# Fitting an antibody to the helical face of Vsr

A glutamate on one helix of Vsr, a DNA mismatch repair protein from Actinomycetes, sits where both chains of the starting antibody Fv meet the target. No binding was measured, so every structure and outcome here is a computed prediction.

Target sequence: MQANRSRDTKPELALRRAVHARGLRYRVATRPLPALRRTADLVFPRQKVAVFLDGCFWHGCPEHHTKAARNSEYWKAKVRRNRERDVDTTERLTGEGWVVIRFWEHEDPLAAALIVERAVKDRNASR

Starting antibody: VH: QVQLVQSGSEVKKPGASVKVSCKASGYINPNDLISWVRQAPGQGLEWMGWIKPYNGDTKYGNNLQGRVTVTTDTSTATAYMEVRSLTSDDTAVYYCARSNMVNGVIIGFVWGQGTLVTVSS VL: DVVMTQSPLSLPVTLGQPASISCRSSQSLVNDDGIYLLNWFQQRPGQSPRRLIYKASSRASGVPDRFSGSGSGTTFTLKISRVEAEDVGIYYCMQDLQLPLTFGQGTKVEIK

Predicted structure:
Amino acid sequence: MQANRSRDTKPELALRRAVHARGLRYRVATRPLPALRRTADLVFPRQKVAVFLDGCFWHGCPEHHTKAARNSEYWKAKVRRNRERDVDTTERLTGEGWVVIRFWEHEDPLAAALIVERAVKDRNASR
Amino acid sequence: QVQLVQSGSEVKKPGASVKVSCKASGYINPNDLISWVRQAPGQGLEWMGWIKPYNGDTKYGNNLQGRVTVTTDTSTATAYMEVRSLTSDDTAVYYCARSNMVNGVIIGFVWGQGTLVTVSS
Amino acid sequence: DVVMTQSPLSLPVTLGQPASISCRSSQSLVNDDGIYLLNWFQQRPGQSPRRLIYKASSRASGVPDRFSGSGSGTTFTLKISRVEAEDVGIYYCMQDLQLPLTFGQGTKVEIK
């Protein structure tokens, strides 16, 4: 049995540092909607921006998933449930006026931070 | 709330080109797709293609292959669709639509107001 | 290409009564996650389309609960439990399982 860490992973810390370096302030590991038991990796409550960093293995990354989709019904079922939950989370947040941004853990944290900065600044301008 | 504002109606002669713009108010999400769909008078909807504004990736429908180009200008959050070598059969309302894709599921599908392009001699 | 076939193409309805529109695809619309990728759009006269249903049965944000979608495999249904005057327009199904995205022919709903 393998225990997964739920926060402060190396990709999470890299993303947080990159976003912080751009002068942005955020909350970590927070529910964007208090009544919804779904936690985003970064949350900008005033701007209503939620950022998710998806693990490649359990969330079905296209680069690492397409060849791994064989023969293990347990693994397929768990990945499918995670993928369904990711869709549901994005649906619910978007329906409440949130901007939802999703990255894979393998993506460059500097590039990701630029996207986050743009989204936050655009939300500030439209307020 | 994100909205899409399209350029105004156009009248073109056969053989000309038309370029329709679609500006998204607010922000660009890396998971966004901008689709183009047309509707000839009294007819149904036909998907023409899409672009991923973040990286420029495009896909096109089969019916206008080679005559349609979809592009973006990232600095202005604007997508463009150009149809070349127009004929009267290209007379239609052209819509852009913004969607967000997560795990192969299209979430959010918001349409622009449409742009009437009339092709007549 | 996935061919989408709607029936009926014209549907006169009575206010306050239920209405039902069928959509059939030339192949199953299930993806690898077990989700049926079928949408329903409404186009009121003179307006842009809006999405009512996605994933075969999920209502889009802001869509009244009198609209429901159902179906699996190749056969899908949009139901309006109690038709209102504002429901007049043309309804389209669309598959988003594979490219090109393809629409049904449309069903014109009008009050008789």

Numbering runs sequentially along each chain. Antibody residues are marked VH or VL, and all others belong to the target. The glutamate is Glu91. CDR-H3 lies along its helix, CDR-L1 meets Arg80 and Arg83, and CDR-H1 reaches the strand around Val100. Each mutant is built on, and compared with, the best design so far, called the baseline.

## The rim and the central helix

How would VH Tyr54 to Asp with VL Tyr54 to Trp change the interaction? It likely wouldn't change the predicted binding. In CDR-H2, VH Asp54 gives up the tyrosine's contact with Ile115. In the framework, VL Trp54 loses a hydrogen bond to Glu91 but covers both Val87 and Glu91, while VL Arg51 gains a salt bridge to Glu91. Gains and losses may cancel, and the baseline stays.

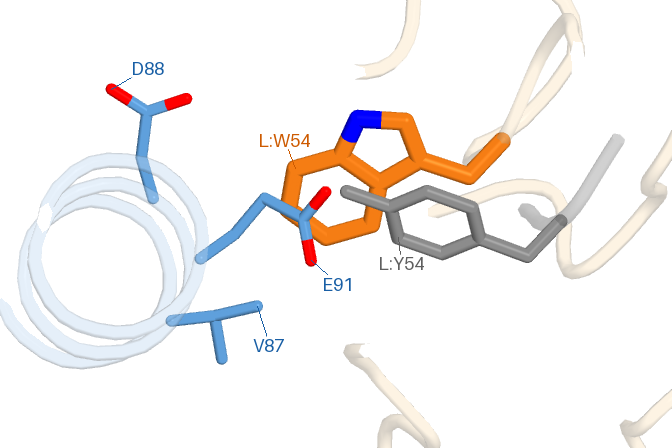
VL Tyr54 to Trp near Val87, Asp88 and Glu91, with the old side chain gray, the new one orange and target residues blue. These views use one predicted model apiece and draw its polar contacts as dashes; the text follows the consensus of the predictions, so the two can differ.

What's the verdict on VH Tyr54 to Phe, Val102 to Gln and Ile107 to Asn, with VL Asp33 to Thr? Unfavourable, with far weaker predicted binding. The antibody finds no reliable placement. Polar amides may be poor substitutes for the CDR-H3 hydrocarbons that lay against Val87 and Thr90, and threonine cannot keep the salt bridge from VL Asp33 to Arg83.

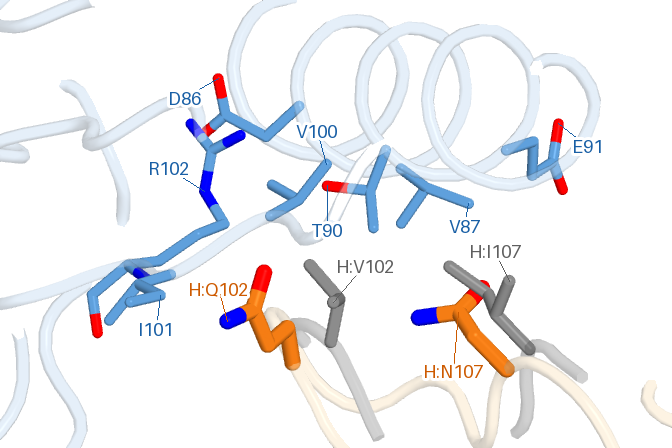
VH Val102 to Gln and Ile107 to Asn, laid onto the baseline pose near Val87, Thr90 and Glu91.

## CDR-H1 and the strand

Would VH Tyr27 to Ile, Asn29 to Gln, Pro30 to Val and Val102 to Ile strengthen the grip? No, they are predicted to weaken it. VH Ile27 and Ile102 keep most of the old contacts. However, VH Gln29 loses the hydrogen bond to the Val100 backbone, and VH Val30 leaves Ile101 and only grazes Ile115. A looser CDR-H1 is a plausible cause.

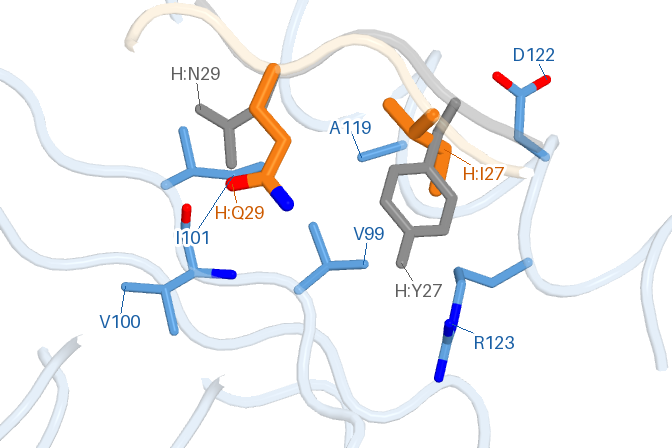
VH Tyr27 to Ile and Asn29 to Gln beside Val99, Val100, Ala119 and Asp122.

Do VH Pro30 to Ile, Tyr54 to Pro and Ile107 to Phe, with VL Asp33 to Val, weaken or strengthen binding? They weaken it greatly in the prediction. All four positions still touch the target, though VH Ile30 trades Ile101 for target Phe103. VL Valine at position 33 cannot pair with Arg83, but VL Asp32 takes over that salt bridge, so the contacts hardly explain so large a drop.

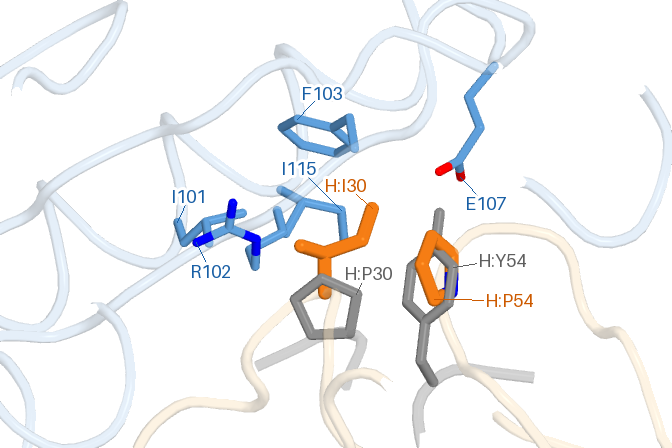
VH Pro30 to Ile and Tyr54 to Pro near the target's Ile101, Phe103 and Ile115.

How would VH Tyr27 to Ile, Asn29 to Leu and Val105 to Ala, with VL Asp33 to Tyr, change the interaction? They are expected to weaken it. VH Ala105 still meets Val87, but VH Ile27 slips off Val99 and Asp122, and VH Leu29 cannot hydrogen-bond to Val100. VL Tyr33 rests against Arg83 without countering its charge. Any of these losses could contribute.

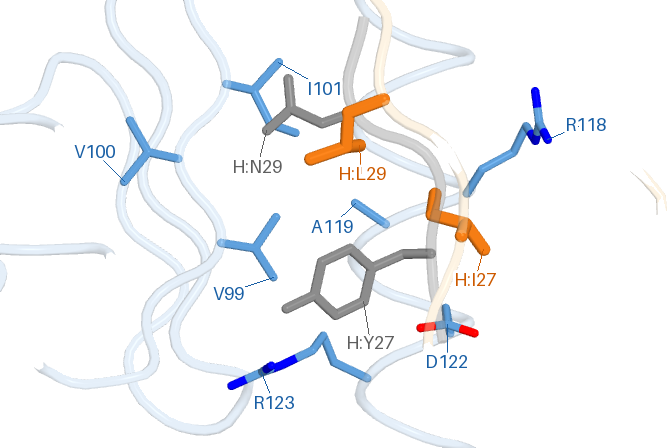
VH Tyr27 to Ile and Asn29 to Leu near Val99, Val100, Arg118 and Ala119.

## CDR-H3 and its neighbouring loops

What's the verdict on VH Tyr27 to Leu, Ile28 to Lys and Ile107 to Met? Unfavourable: predicted binding falls sharply, and no dependable complex emerges. VH Ile28 had no lasting target contact, whereas the other two did. Flexible methionine may fit Thr90 and Glu91 less well than branched isoleucine, though the CDR-H1 mutations could also be responsible.

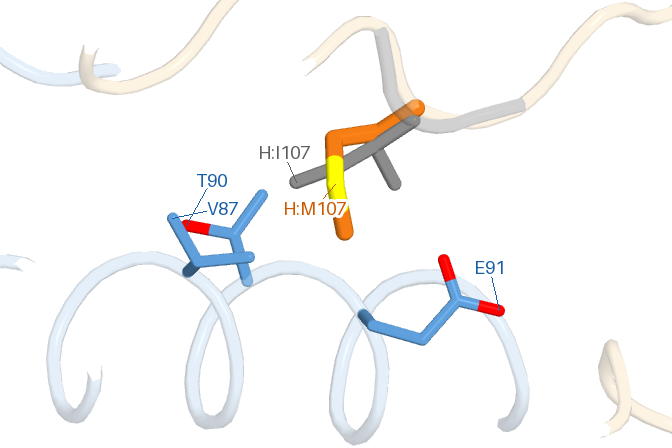
VH Ile107 to Met beside Val87, Thr90 and Glu91.

Would VH Asn103 to Met and Ile107 to Met, with VL Asp33 to Asn and Gly34 to Leu, strengthen the grip? No, the modelled grip is far weaker, and the antibody's position is uncertain. VH Asn103 and VL Asp33 both held Arg83, and this mutant removes the former's polar side chain and the latter's charge together. Replacing glycine may also strain CDR-L1.

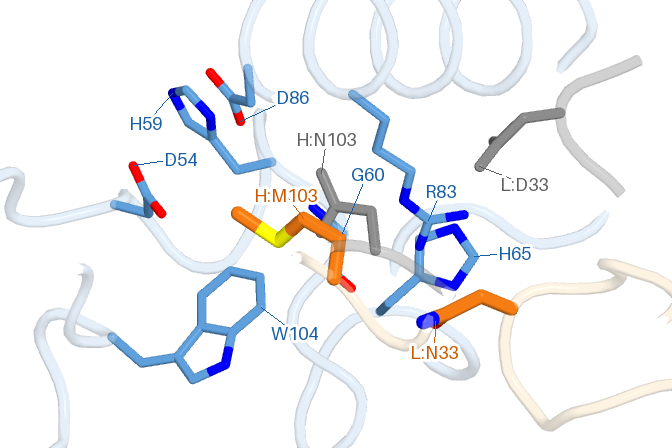
VH Asn103 to Met and VL Asp33 to Asn around His59, Arg83, Asp86 and Trp104.

Do VH Val102 to Asn and VL Ile35 to Arg weaken or strengthen binding? They are predicted to weaken it severely, leaving no trustworthy pose. VL Ile35 only brushed Glu84, while VH Val102 nestled among Asp86, Val87, Thr90 and Arg102. Burying an amide there probably costs lost hydration, although the arginine's effect cannot be separated out.

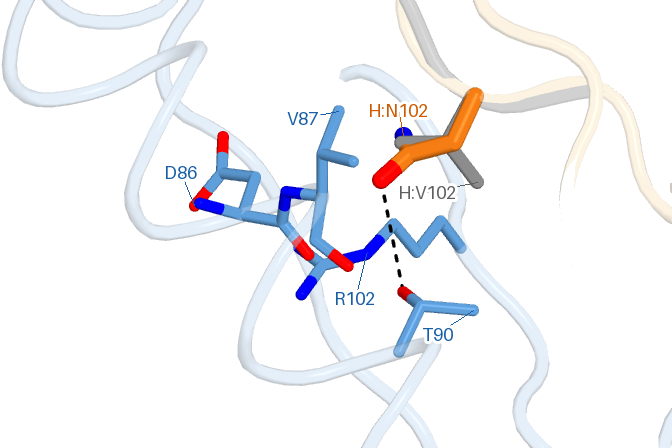
VH Val102 to Asn among Asp86, Val87, Thr90 and Arg102.

How would VH Asn100 to Thr and Ile107 to Val change the interaction? They would strengthen predicted binding, and this mutant becomes the baseline. VH Thr100 loses a faint contact with Thr90. The shorter VH Val107 releases Val87 but keeps Thr90 and Glu91. Glu91 exchanges its hydrogen bond with VL Tyr54 for one with the VH Gly108 backbone and a salt bridge with VL Arg51. Those new bonds also appear in mutants that bring no gain, so they cannot be the whole explanation.

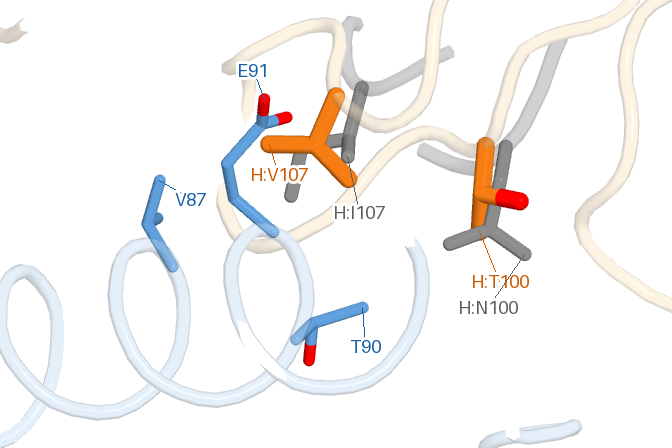
VH Ile107 to Val and Asn100 to Thr near Val87, Thr90 and Glu91.

What's the verdict on VH Asn31 to Gln and Val102 to Ser, with VL Asp32 to Gln? Unfavourable, with much weaker computed binding. VH Gln31 gains a hydrogen bond to the Arg102 backbone, but small, polar VH Ser102 loses Asp86. VL Gln32 drops a backbone hydrogen bond to Arg80, and Glu91 loses both its new partners. The losses along the helix seem to dominate.

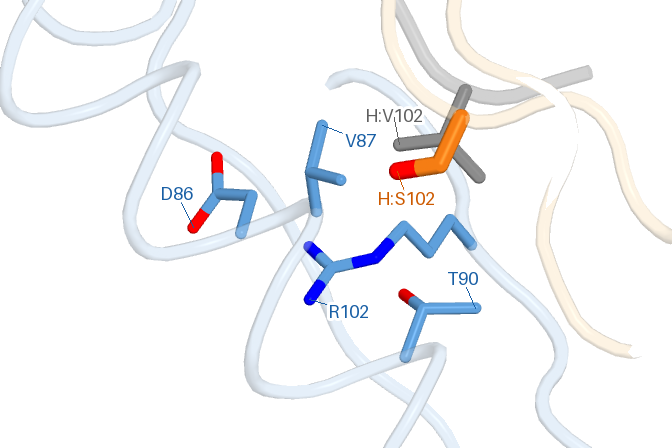
VH Val102 to Ser near Asp86, Val87, Thr90 and Arg102.

Would VH Thr100 to Leu and Asn103 to Phe, with VL Ile35 to Met, strengthen the grip? Yes, predicted binding improves, giving a new baseline. VH Phe103 sacrifices hydrogen bonds with Arg83 but spreads across His59, Arg83, Asp86 and Trp104, where the aromatic and arginine side chains offer broad surfaces for a ring. VH Leu100 makes only glancing contacts, VL Met35 stays on Glu84, and VH Asn31 now bonds to the Arg102 backbone. The ring is the likeliest contributor, though it is not tested alone.

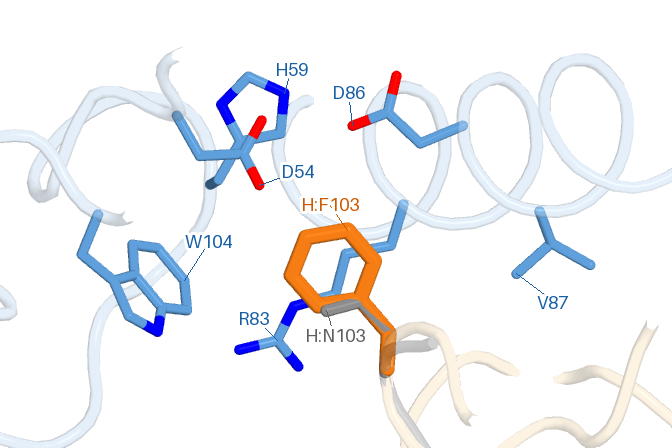
VH Asn103 to Phe among His59, Arg83, Asp86 and Trp104.

Do VH Asn31 to Thr, Val102 to Ser, Val107 to Arg and Gly108 to Ser weaken or strengthen binding? They weaken it drastically in the model, which settles on no convincing pose. Both valines lay against Thr90, and their replacements are polar. Arginine might seem a natural partner for Glu91, but VL Arg51 already fills that role, and the extra bulk may crowd the helix.

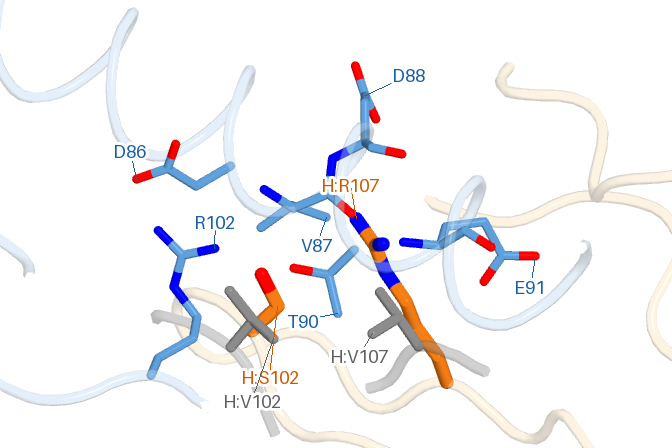
VH Val102 to Ser and Val107 to Arg, laid onto the baseline pose near Val87, Thr90 and Glu91.

## The strand edge and the Trp104 patch

How would VH Asn29 to Thr, Asn31 to Gln, Asp32 to Leu and Met101 to Leu change the interaction? They are predicted to strengthen it, and all four enter the baseline. VH Thr29 swaps the Val100 hydrogen bond for contact with Ile101. The longer VH Gln31 keeps the bond to the Arg102 backbone and also leans against that residue. VH Tyr27 regains Val99, and VH Pro30 reaches target Phe103, suggesting a snugger loop. Neither leucine holds the target, so any effect of theirs is probably indirect.

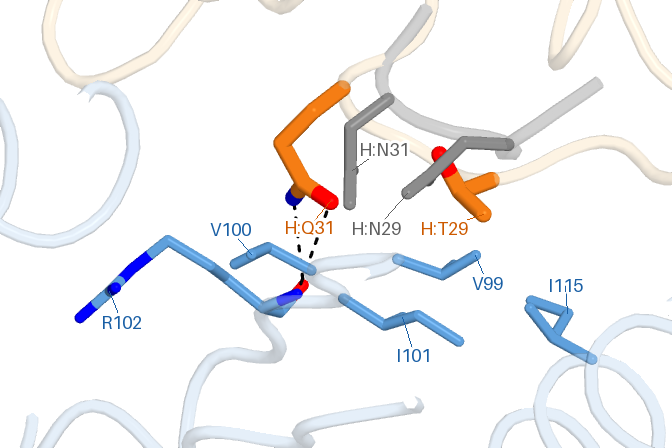
VH Asn31 to Gln and Asn29 to Thr along Val100, Ile101 and Arg102.

What's the verdict on VH Tyr27 to Thr and Phe103 to Leu, with VL Ala60 to Leu and Ser61 to Thr? Neutral: predicted binding is about unchanged, so the baseline stands. VH Leu103 keeps Arg83, Val87 and Trp104 but loses His59 and Asp86. VH Thr27 leaves Val99 and hydrogen-bonds to Asp122. In CDR-L2, VL Leu60 settles against Glu91 and VL Thr61 stays on Gly95. The new contacts may offset the lost ones.

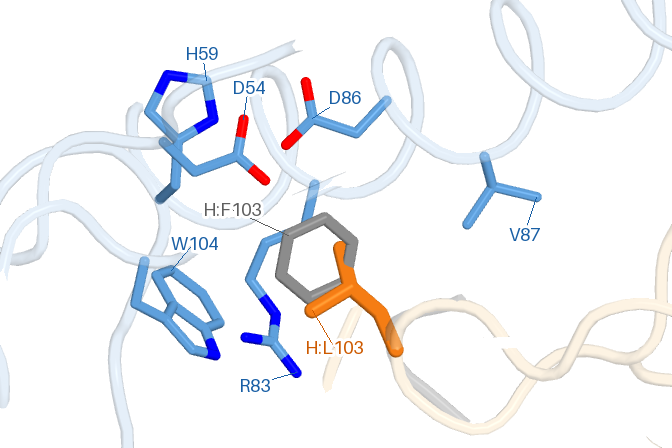
VH Phe103 to Leu near His59, Arg83, Val87 and Trp104.

Would VH Phe103 to Tyr, with VL Ala60 to Leu and Asp96 to Ser, strengthen the grip? No, predicted binding stays roughly where it was, and the baseline is kept. VH Tyr103 hydrogen-bonds to target Asp54, His59 and Asp86, while the VL mutations make little or no contact. The new bonds may only repay the cost of stripping water from these polar groups.

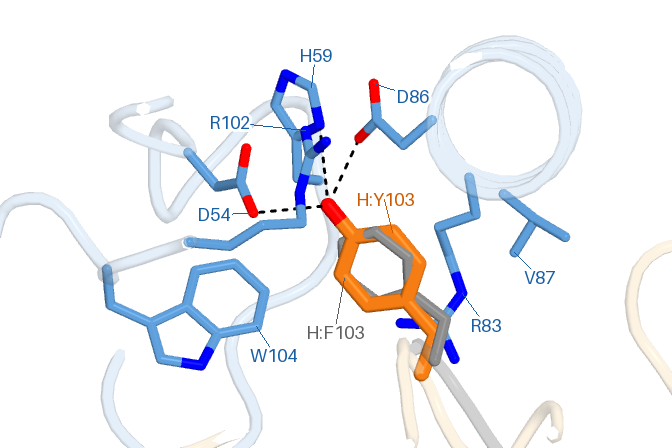
VH Phe103 to Tyr near the target's Asp54, His59, Asp86 and Trp104.

## The assembled interface

The best design carries VH Thr29, Gln31, Leu32, Leu100, Leu101, Phe103 and Val107, plus VL Met35. It is predicted to bind far better than the starting antibody, with a confidently modelled interface.

Final antibody: VH: QVQLVQSGSEVKKPGASVKVSCKASGYITPQLLISWVRQAPGQGLEWMGWIKPYNGDTKYGNNLQGRVTVTTDTSTATAYMEVRSLTSDDTAVYYCARSLLVFGVIVGFVWGQGTLVTVSS VL: DVVMTQSPLSLPVTLGQPASISCRSSQSLVNDDGMYLLNWFQQRPGQSPRRLIYKASSRASGVPDRFSGSGSGTTFTLKISRVEAEDVGIYYCMQDLQLPLTFGQGTKVEIK

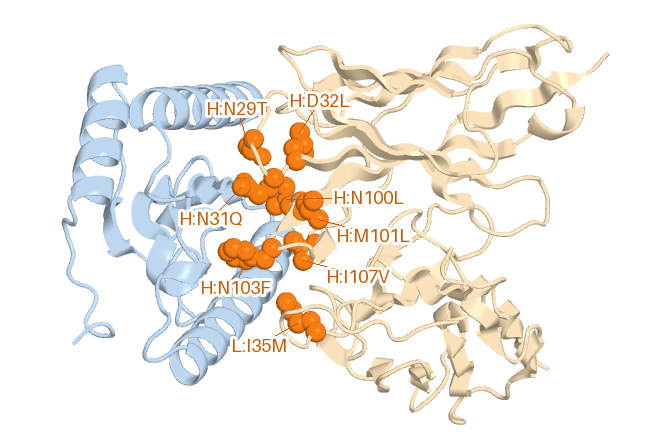
The final complex, with the target pale blue, the antibody pale orange and side chains that differ from the start as orange spheres.

Every mutant combines mutations, so preferences at single positions are inferences. The predictions favour compact, branched hydrocarbons against the Val87 and Thr90 helix, with valine at VH 102 and 107. They also favour a sizeable side chain at VH 103 against Arg83 and Trp104: phenylalanine is retained, while leucine and tyrosine appear tolerated. Along the strand, they favour VH Thr29 against Ile101, VH Pro30 against Ile115 and VH Gln31 bonding to the Arg102 backbone.

Around this core, the favoured design complements the target's charges. VL Asp33 pairs with Arg83, VL Lys55 with Glu84 and Asp88, and VL Arg51 with Glu91, which also bonds to the VH Gly108 backbone. The predictions argue against polar residues at VH 102, polar or bulkier ones at VH 107, and loss of the negative charge at VL 33.